# Sequence edits in a nanobody designed against an actinomycete carrier domain

The target was a carrier domain-containing protein from Actinomycetes.

Target sequence: MTTSVQNGPADRAGKGLSSAYRQPGTPLEADLARLFAARLQVAPVGVDDDFFELGGHSLMAAELLLDIEQELGFEVTARTLFLQPTIAQLAATMAGTEER

Starting nanobody (both chains numbered sequentially): EVQLVESGGGLVQPGGSLRLSCAASGFTVSESFMYWVRQAPGKGLEWVSEIWGPDGSIKYADSVEGRFTISRDNAKNTLYLQMNSLRPEDTAVYYCAKLNMEFTASTPRFVSRGQGTLVTVSS

Predicted starting complex, target first:
């Protein structure tokens, strides 16, 4: 039995995404994929998938930013998510902050 | 100071229509990410619709798509929600909201919103 859901979150294929699936390549990207999937109720979430193409909207974005801070310890602005809406982009921005 | 004042709610029969208004001051609606949320009695907030800043991209919740239309009048700095084919489950207090782009978990709320306007859909 796979974690790609039979009766749970929606399949990413049904979202009409402009991105091909690319699996997380770092622990941070994996954590972000988990948080995206939970908020969006979509699985699997690829690191090039746009949060807003996946069905995200402003209220979900606010909730996601709180999740990122609470669970991962990163302070990410709404501006960053709206300008950098993929996991790969967010992880790159957050990794730069983390190295400080 | 950012202020939002919702109006246009009222009692309407199922199948009816209402237009909600959100008069804004202290910021420019056409440059902001604006949205409508609603809260039914005893329920949490439900996102309804949004319109994005300068490019005007629009999204709707599945439950209202095809029935509700978000729009804005930039000259009046006002956001609108046209609600058609209203159903009893649309009964809620409706709020308009502005996204604070500098929001983080450690800062004030990511939205400013008004007191809301009550929409009751009932026979």

All structures and binding outcomes described here were computed rather than measured.

## 1. L99Y, E102Y

In the binder's CDR3, Leu99 lay against target Ala78 and Phe82, and Glu102 formed a salt bridge with target Arg79. Predicted binding was reduced with tyrosine at both positions. The mutant could not be placed reliably; crowding at 99 or loss of the charge pair may have contributed.

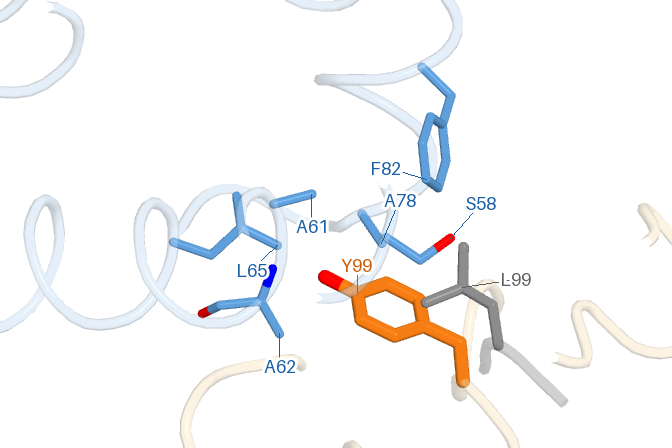
L99Y near target Ala62, Ala78 and Phe82, with the old side chain gray, the new one orange and target residues blue. Only one of the repeated predictions is pictured each time, with dashes for its possible hydrogen bonds; only those that persist from model to model count as bonds in the text.

## 2. M101W, T104E

Binder Met101 touched target Arg79 and Phe82 and shared a backbone hydrogen bond with the former, while Thr104 met target Glu75 and Thr77. Predicted affinity was much lower, and no dependable complex emerged. Tryptophan may have been too large, or target Glu75 may have repelled the new glutamate.

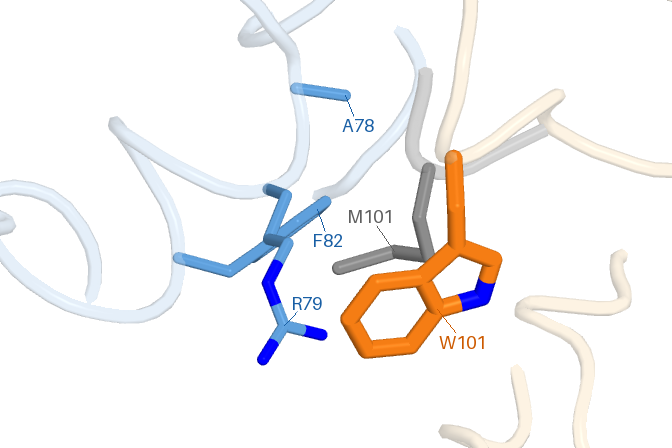
M101W beside target Ala78, Arg79 and Phe82.

## 3. N100I, F103M, T104I

Binder Asn100 only grazed target Ala78, and Thr104 adjoined target Glu75 and Thr77. Phe103 covered target Ala62, Leu65 and Leu66 and made a backbone hydrogen bond with Ala78. The mutant was predicted to bind far worse. Its placement was uncertain, but losing the ring from that hydrophobic helical patch was one possible cause.

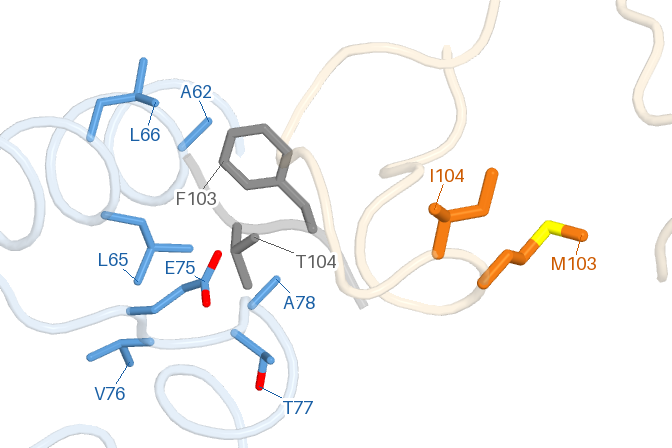
F103M and T104I overlaid on the reference pose, near target Leu65, Leu66, Glu75 and Thr77.

## 4. E102D

This edit shortened the binder side chain paired with target Arg79 while keeping its charge. It was predicted to be harmful. No reliable geometry was obtained, but aspartate may have lacked the reach needed in this arrangement of CDR3.

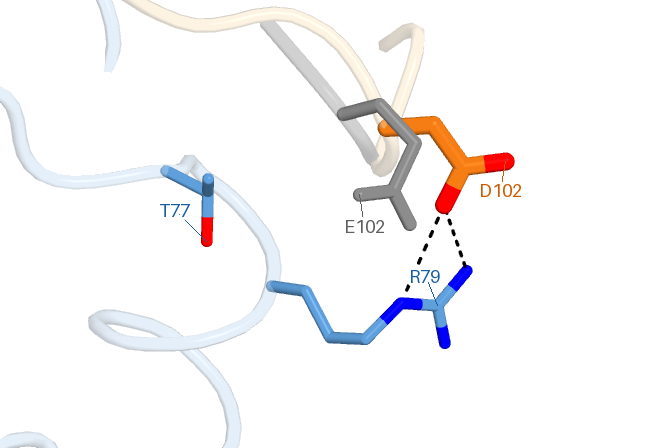
E102D beside target Thr77 and Arg79.

## 5. L99R, F103V, F110Y

Three hydrophobic CDR3 residues were replaced: Leu99 on target Ala78 and Phe82, Phe103 on the patch around target Leu65, and Phe110 on target Leu59 and Ala62. Predicted binding was greatly reduced, leaving no credible bound model. Added charge and polarity, together with the loss of a ring, plausibly suited this nonpolar surface poorly.

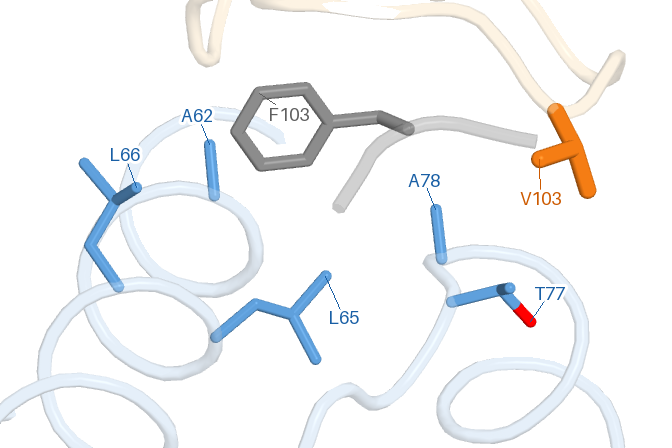
F103V overlaid on the reference pose, near target Ala62, Leu65 and Leu66.

## 6. M101Q, F103W, T104F

Binder Met101 had contacted target Arg79 and Phe82, Phe103 the patch around target Leu65, and Thr104 target Glu75 and Thr77. This combination had far lower predicted affinity. Its contacts could not be assigned; the polar glutamine or either bulkier aromatic might have disturbed the loop's fit.

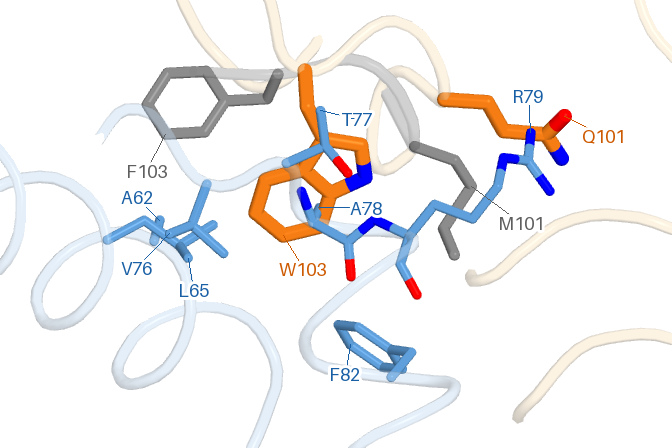
F103W and M101Q overlaid on the reference pose, near target Leu65, Arg79 and Phe82.

## 7. W52I

Trp52 in the binder's CDR2 rested against target Phe52 and Phe82. With isoleucine there, the nanobody was predicted to bind worse. Its position was poorly defined, but the broad indole may have been needed to span both rings in the starting interface.

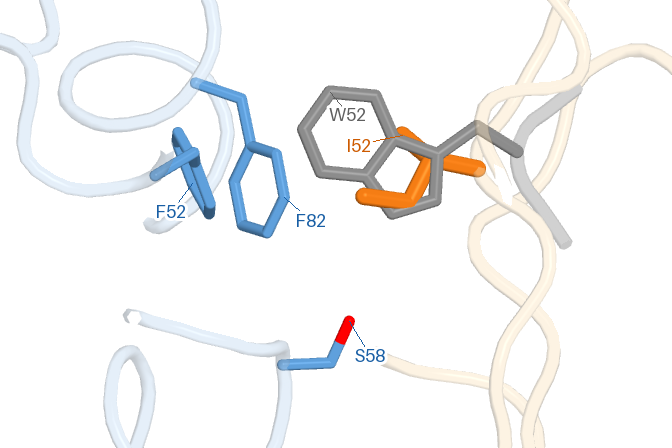
W52I near target Phe52, Ser58 and Phe82.

## 8. T104P

Binder Thr104 sat against Glu75 and Thr77 in a target loop. Proline improved predicted binding, and this mutant replaced the starting design as the reference.

Pro104 kept contact with target Glu75 while its neighbors rearranged. Binder Met101 gained target Ala78, Ala105 gained target Leu65, and the Ser106 backbone hydrogen-bonded to target Glu69. Binder Phe103 gave up target Leu65, Leu66 and its bond to Ala78. Proline restricts the backbone, so the benefit probably came from a different CDR3 shape.

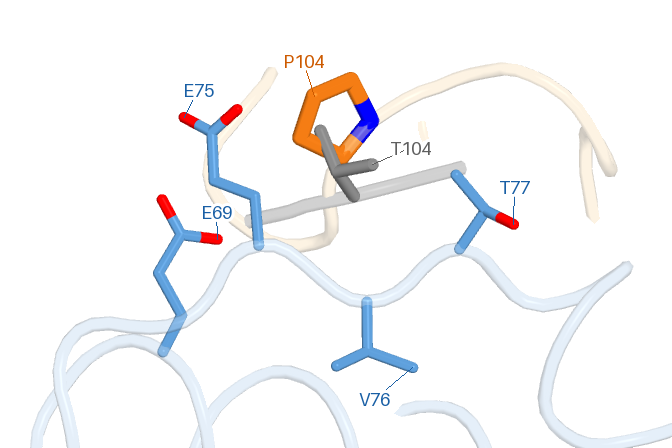
T104P near target Glu69, Glu75 and Thr77.

## 9. A105V, F110W

Binder Ala105 now touched target Leu65 and Leu66, and Phe110 touched target Ala62 and Leu65. Enlarging both lowered predicted affinity. Val105 retained its partners, but Trp110 lost target Leu65, and the binder's Ser106 backbone lost its bond to target Glu69. The extra bulk may have shifted the loop on the helix.

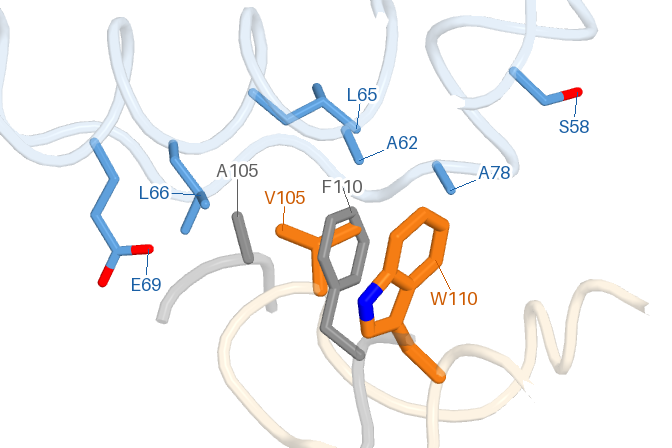
A105V and F110W near target Ala62, Leu65, Leu66 and Glu69.

## 10. S106K

Binder Ser106 hydrogen-bonded to target Glu69 through both backbone and side chain. Predicted binding was essentially unchanged with lysine, and the edit was not retained. Lys106 kept the backbone bond and leaned on the glutamate without forming a salt bridge. A new bond from the binder's Ala105 backbone to that glutamate perhaps offset the lost hydroxyl.

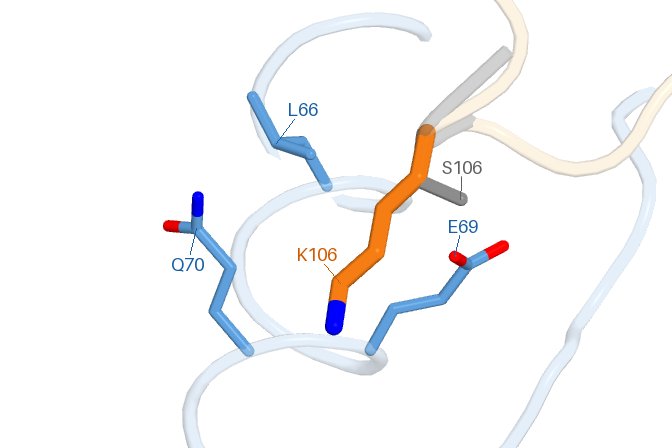
S106K beside target Leu66, Glu69 and Gln70.

## 11. F33L, E102D

Phe33 in the binder's CDR1 contacted target Phe82, whereas Glu102 by now only brushed target Thr77 and Arg79. The mutant was predicted to bind better and became the reference.

Leu33 touched target Ser58 and Phe82, and Asp102 restored the salt bridge to target Arg79. Binder Leu99 gained target Ala62, and the Met101 and Ala105 backbones bonded to target Ala78 and Glu69, respectively. Binder Trp52 and Leu99 both lost target Phe82. E102D alone had been predicted to harm the starting design, so its fit here may have depended on Pro104 or Leu33.

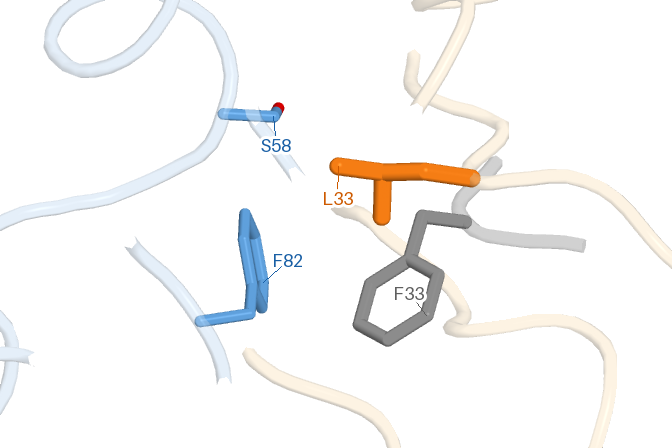
F33L beside target Ser58 and Phe82.

## 12. W52I, F103L, R109S

Binder Trp52 now made only marginal contact with target Arg79, and Phe103 and Arg109 had no persistent target partners. Predicted affinity was higher, and all three edits entered the reference.

Ile52 met target Phe82, while binder Leu103 and Ser109 remained unengaged. In contrast to mutant 7, the tryptophan had already lost its aromatic partners, which probably made it easier to replace. The gain could not be assigned to any single edit.

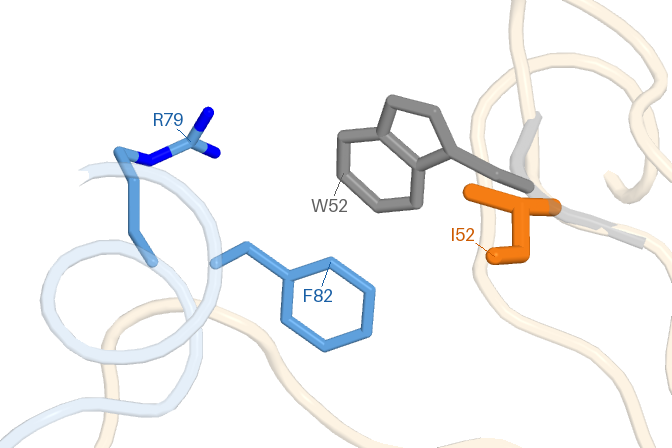
W52I near target Arg79 and Phe82.

## 13. S30R, E31D

Neither Ser30 nor Glu31 in the binder's CDR1 consistently touched the target. The edits were predicted to be harmless but offered no gain and were not kept. The new residues also found no partners, which probably explained the tolerance.

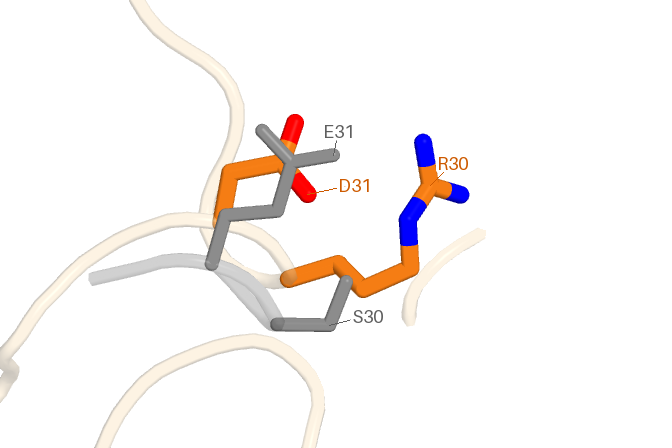
S30R and E31D, with no target residue near enough to draw.

## 14. K59Y, D102Y

Binder Lys59, in CDR2, hydrogen-bonded to the backbone of target Gly56, and Asp102 paired with target Arg79. The two tyrosines reduced predicted binding. Tyr59 made no lasting contact, and Tyr102 merely rested on the arginine. Binder Leu99 also lost target Ala62, and Met101 its bond to target Ala78. Aromatic packing apparently could not replace the two polar links.

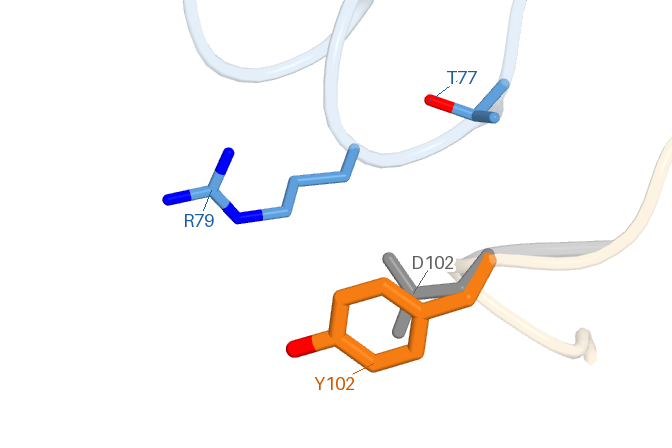
D102Y beside target Thr77 and Arg79.

## 15. L33G, M101F, S106M

Binder Leu33 touched target Ser58 and Phe82, Met101 lay across target Ala78, Arg79 and Phe82, and Ser106 bonded to target Glu69. Predicted affinity stayed about level, so the reference stood.

Gly33 lost both contacts, while Phe101 preserved methionine's packing and backbone bonds. Met106 kept its backbone bond and spread over target Leu66, Glu69 and Gln70, and binder Leu99 regained target Phe82. Gains and losses may have canceled.

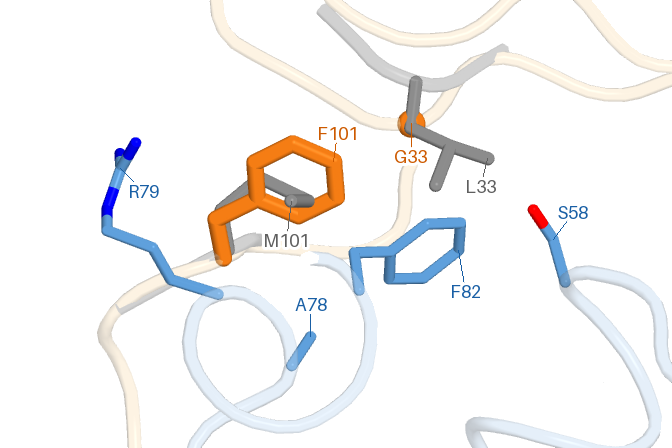
M101F and L33G near target Ser58, Ala78, Arg79 and Phe82.

## 16. E50Y, K59H

Glu50 in the binder's CDR2 contacted target His57 and hydrogen-bonded to both the backbone and side chain of target Ser58. Binder Lys59 bonded to target Gly56. Replacing both was predicted to be very harmful. Tyr50 touched target His57, Ser58 and Phe82 without hydrogen bonding, and binder His59 was disengaged. Loss of this polar anchoring was the likely cause.

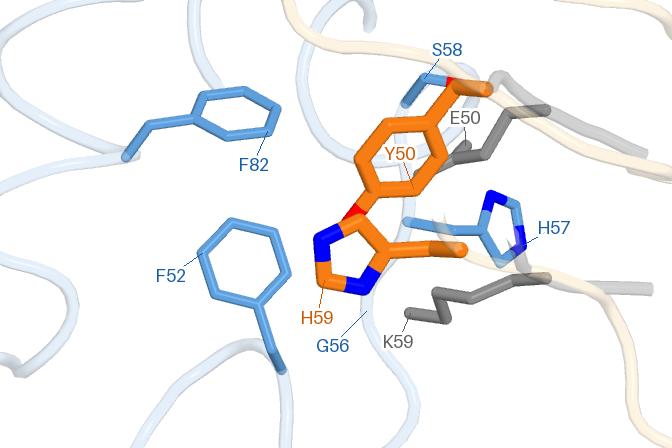
E50Y and K59H near target Gly56, His57, Ser58 and Phe82.

## 17. E50Y, S106V

These edits removed the binder carboxylate bonded to target Ser58 and the hydroxyl bonded to target Glu69. Predicted binding was sharply reduced, and no trustworthy pose was found. Because mutants with lysine or methionine at 106 had been tolerated, E50Y was the likelier cause, although the branched valine could have contributed.

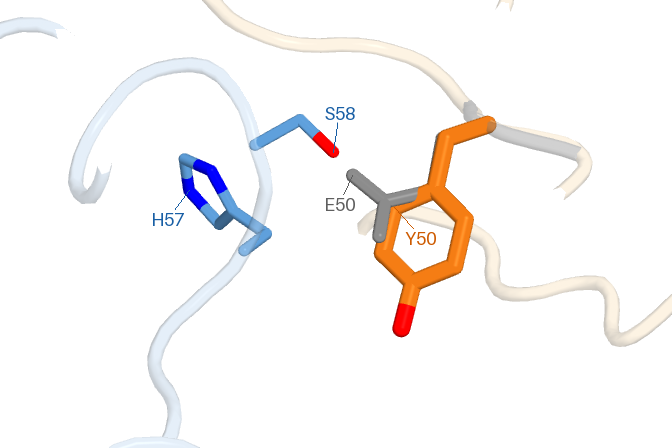
E50Y overlaid on the reference pose, beside target His57 and Ser58.

## Final design and target preferences

Mutant 12 was the best overall, carrying F33L, W52I, E102D, F103L, T104P and R109S. It was predicted to bind far better than the starting nanobody, with moderate confidence in the modeled interface.

Final sequence: EVQLVESGGGLVQPGGSLRLSCAASGFTVSESLMYWVRQAPGKGLEWVSEIIGPDGSIKYADSVEGRFTISRDNAKNTLYLQMNSLRPEDTAVYYCAKLNMDLPASTPSFVSRGQGTLVTVSS

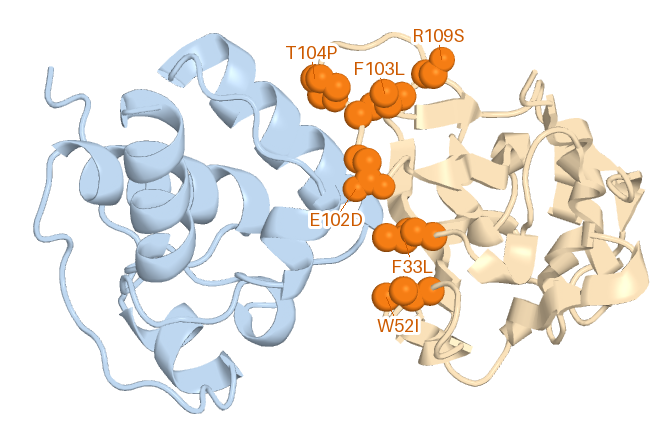
The final complex, with the target pale blue, the binder pale orange and side chains that differ from the start as orange spheres.

The predictions favored three charged binder anchors: Glu50 for target Ser58, Lys59 for target Gly56, and an acid at 102 for target Arg79. They also favored proline at 104, in a CDR3 whose backbone bonded to target Ala78 and Arg79 through position 101 and to target Glu69 through 105 and 106.

Hydrophobic side chains of moderate size completed the preferred interface. Binder Leu33, Ile52 and Met101 surrounded target Phe82, while Leu99, a small Ala105 and Phe110 covered the patch formed by target Ala62, Leu65 and Leu66. Binder Tyr35 and Trp47 contacted target residues 57–59 but were never varied. Binder positions 30, 31 and 106 tolerated some substitution.

The predictions argued against combinations that put tyrosine in place of the charged anchors, tyrosine or arginine at 99, or added bulk at 105 and 110. Preferences at 52, 102 and 103 appeared to depend on context: smaller residues there were favored only alongside other edits, once Pro104 was in place.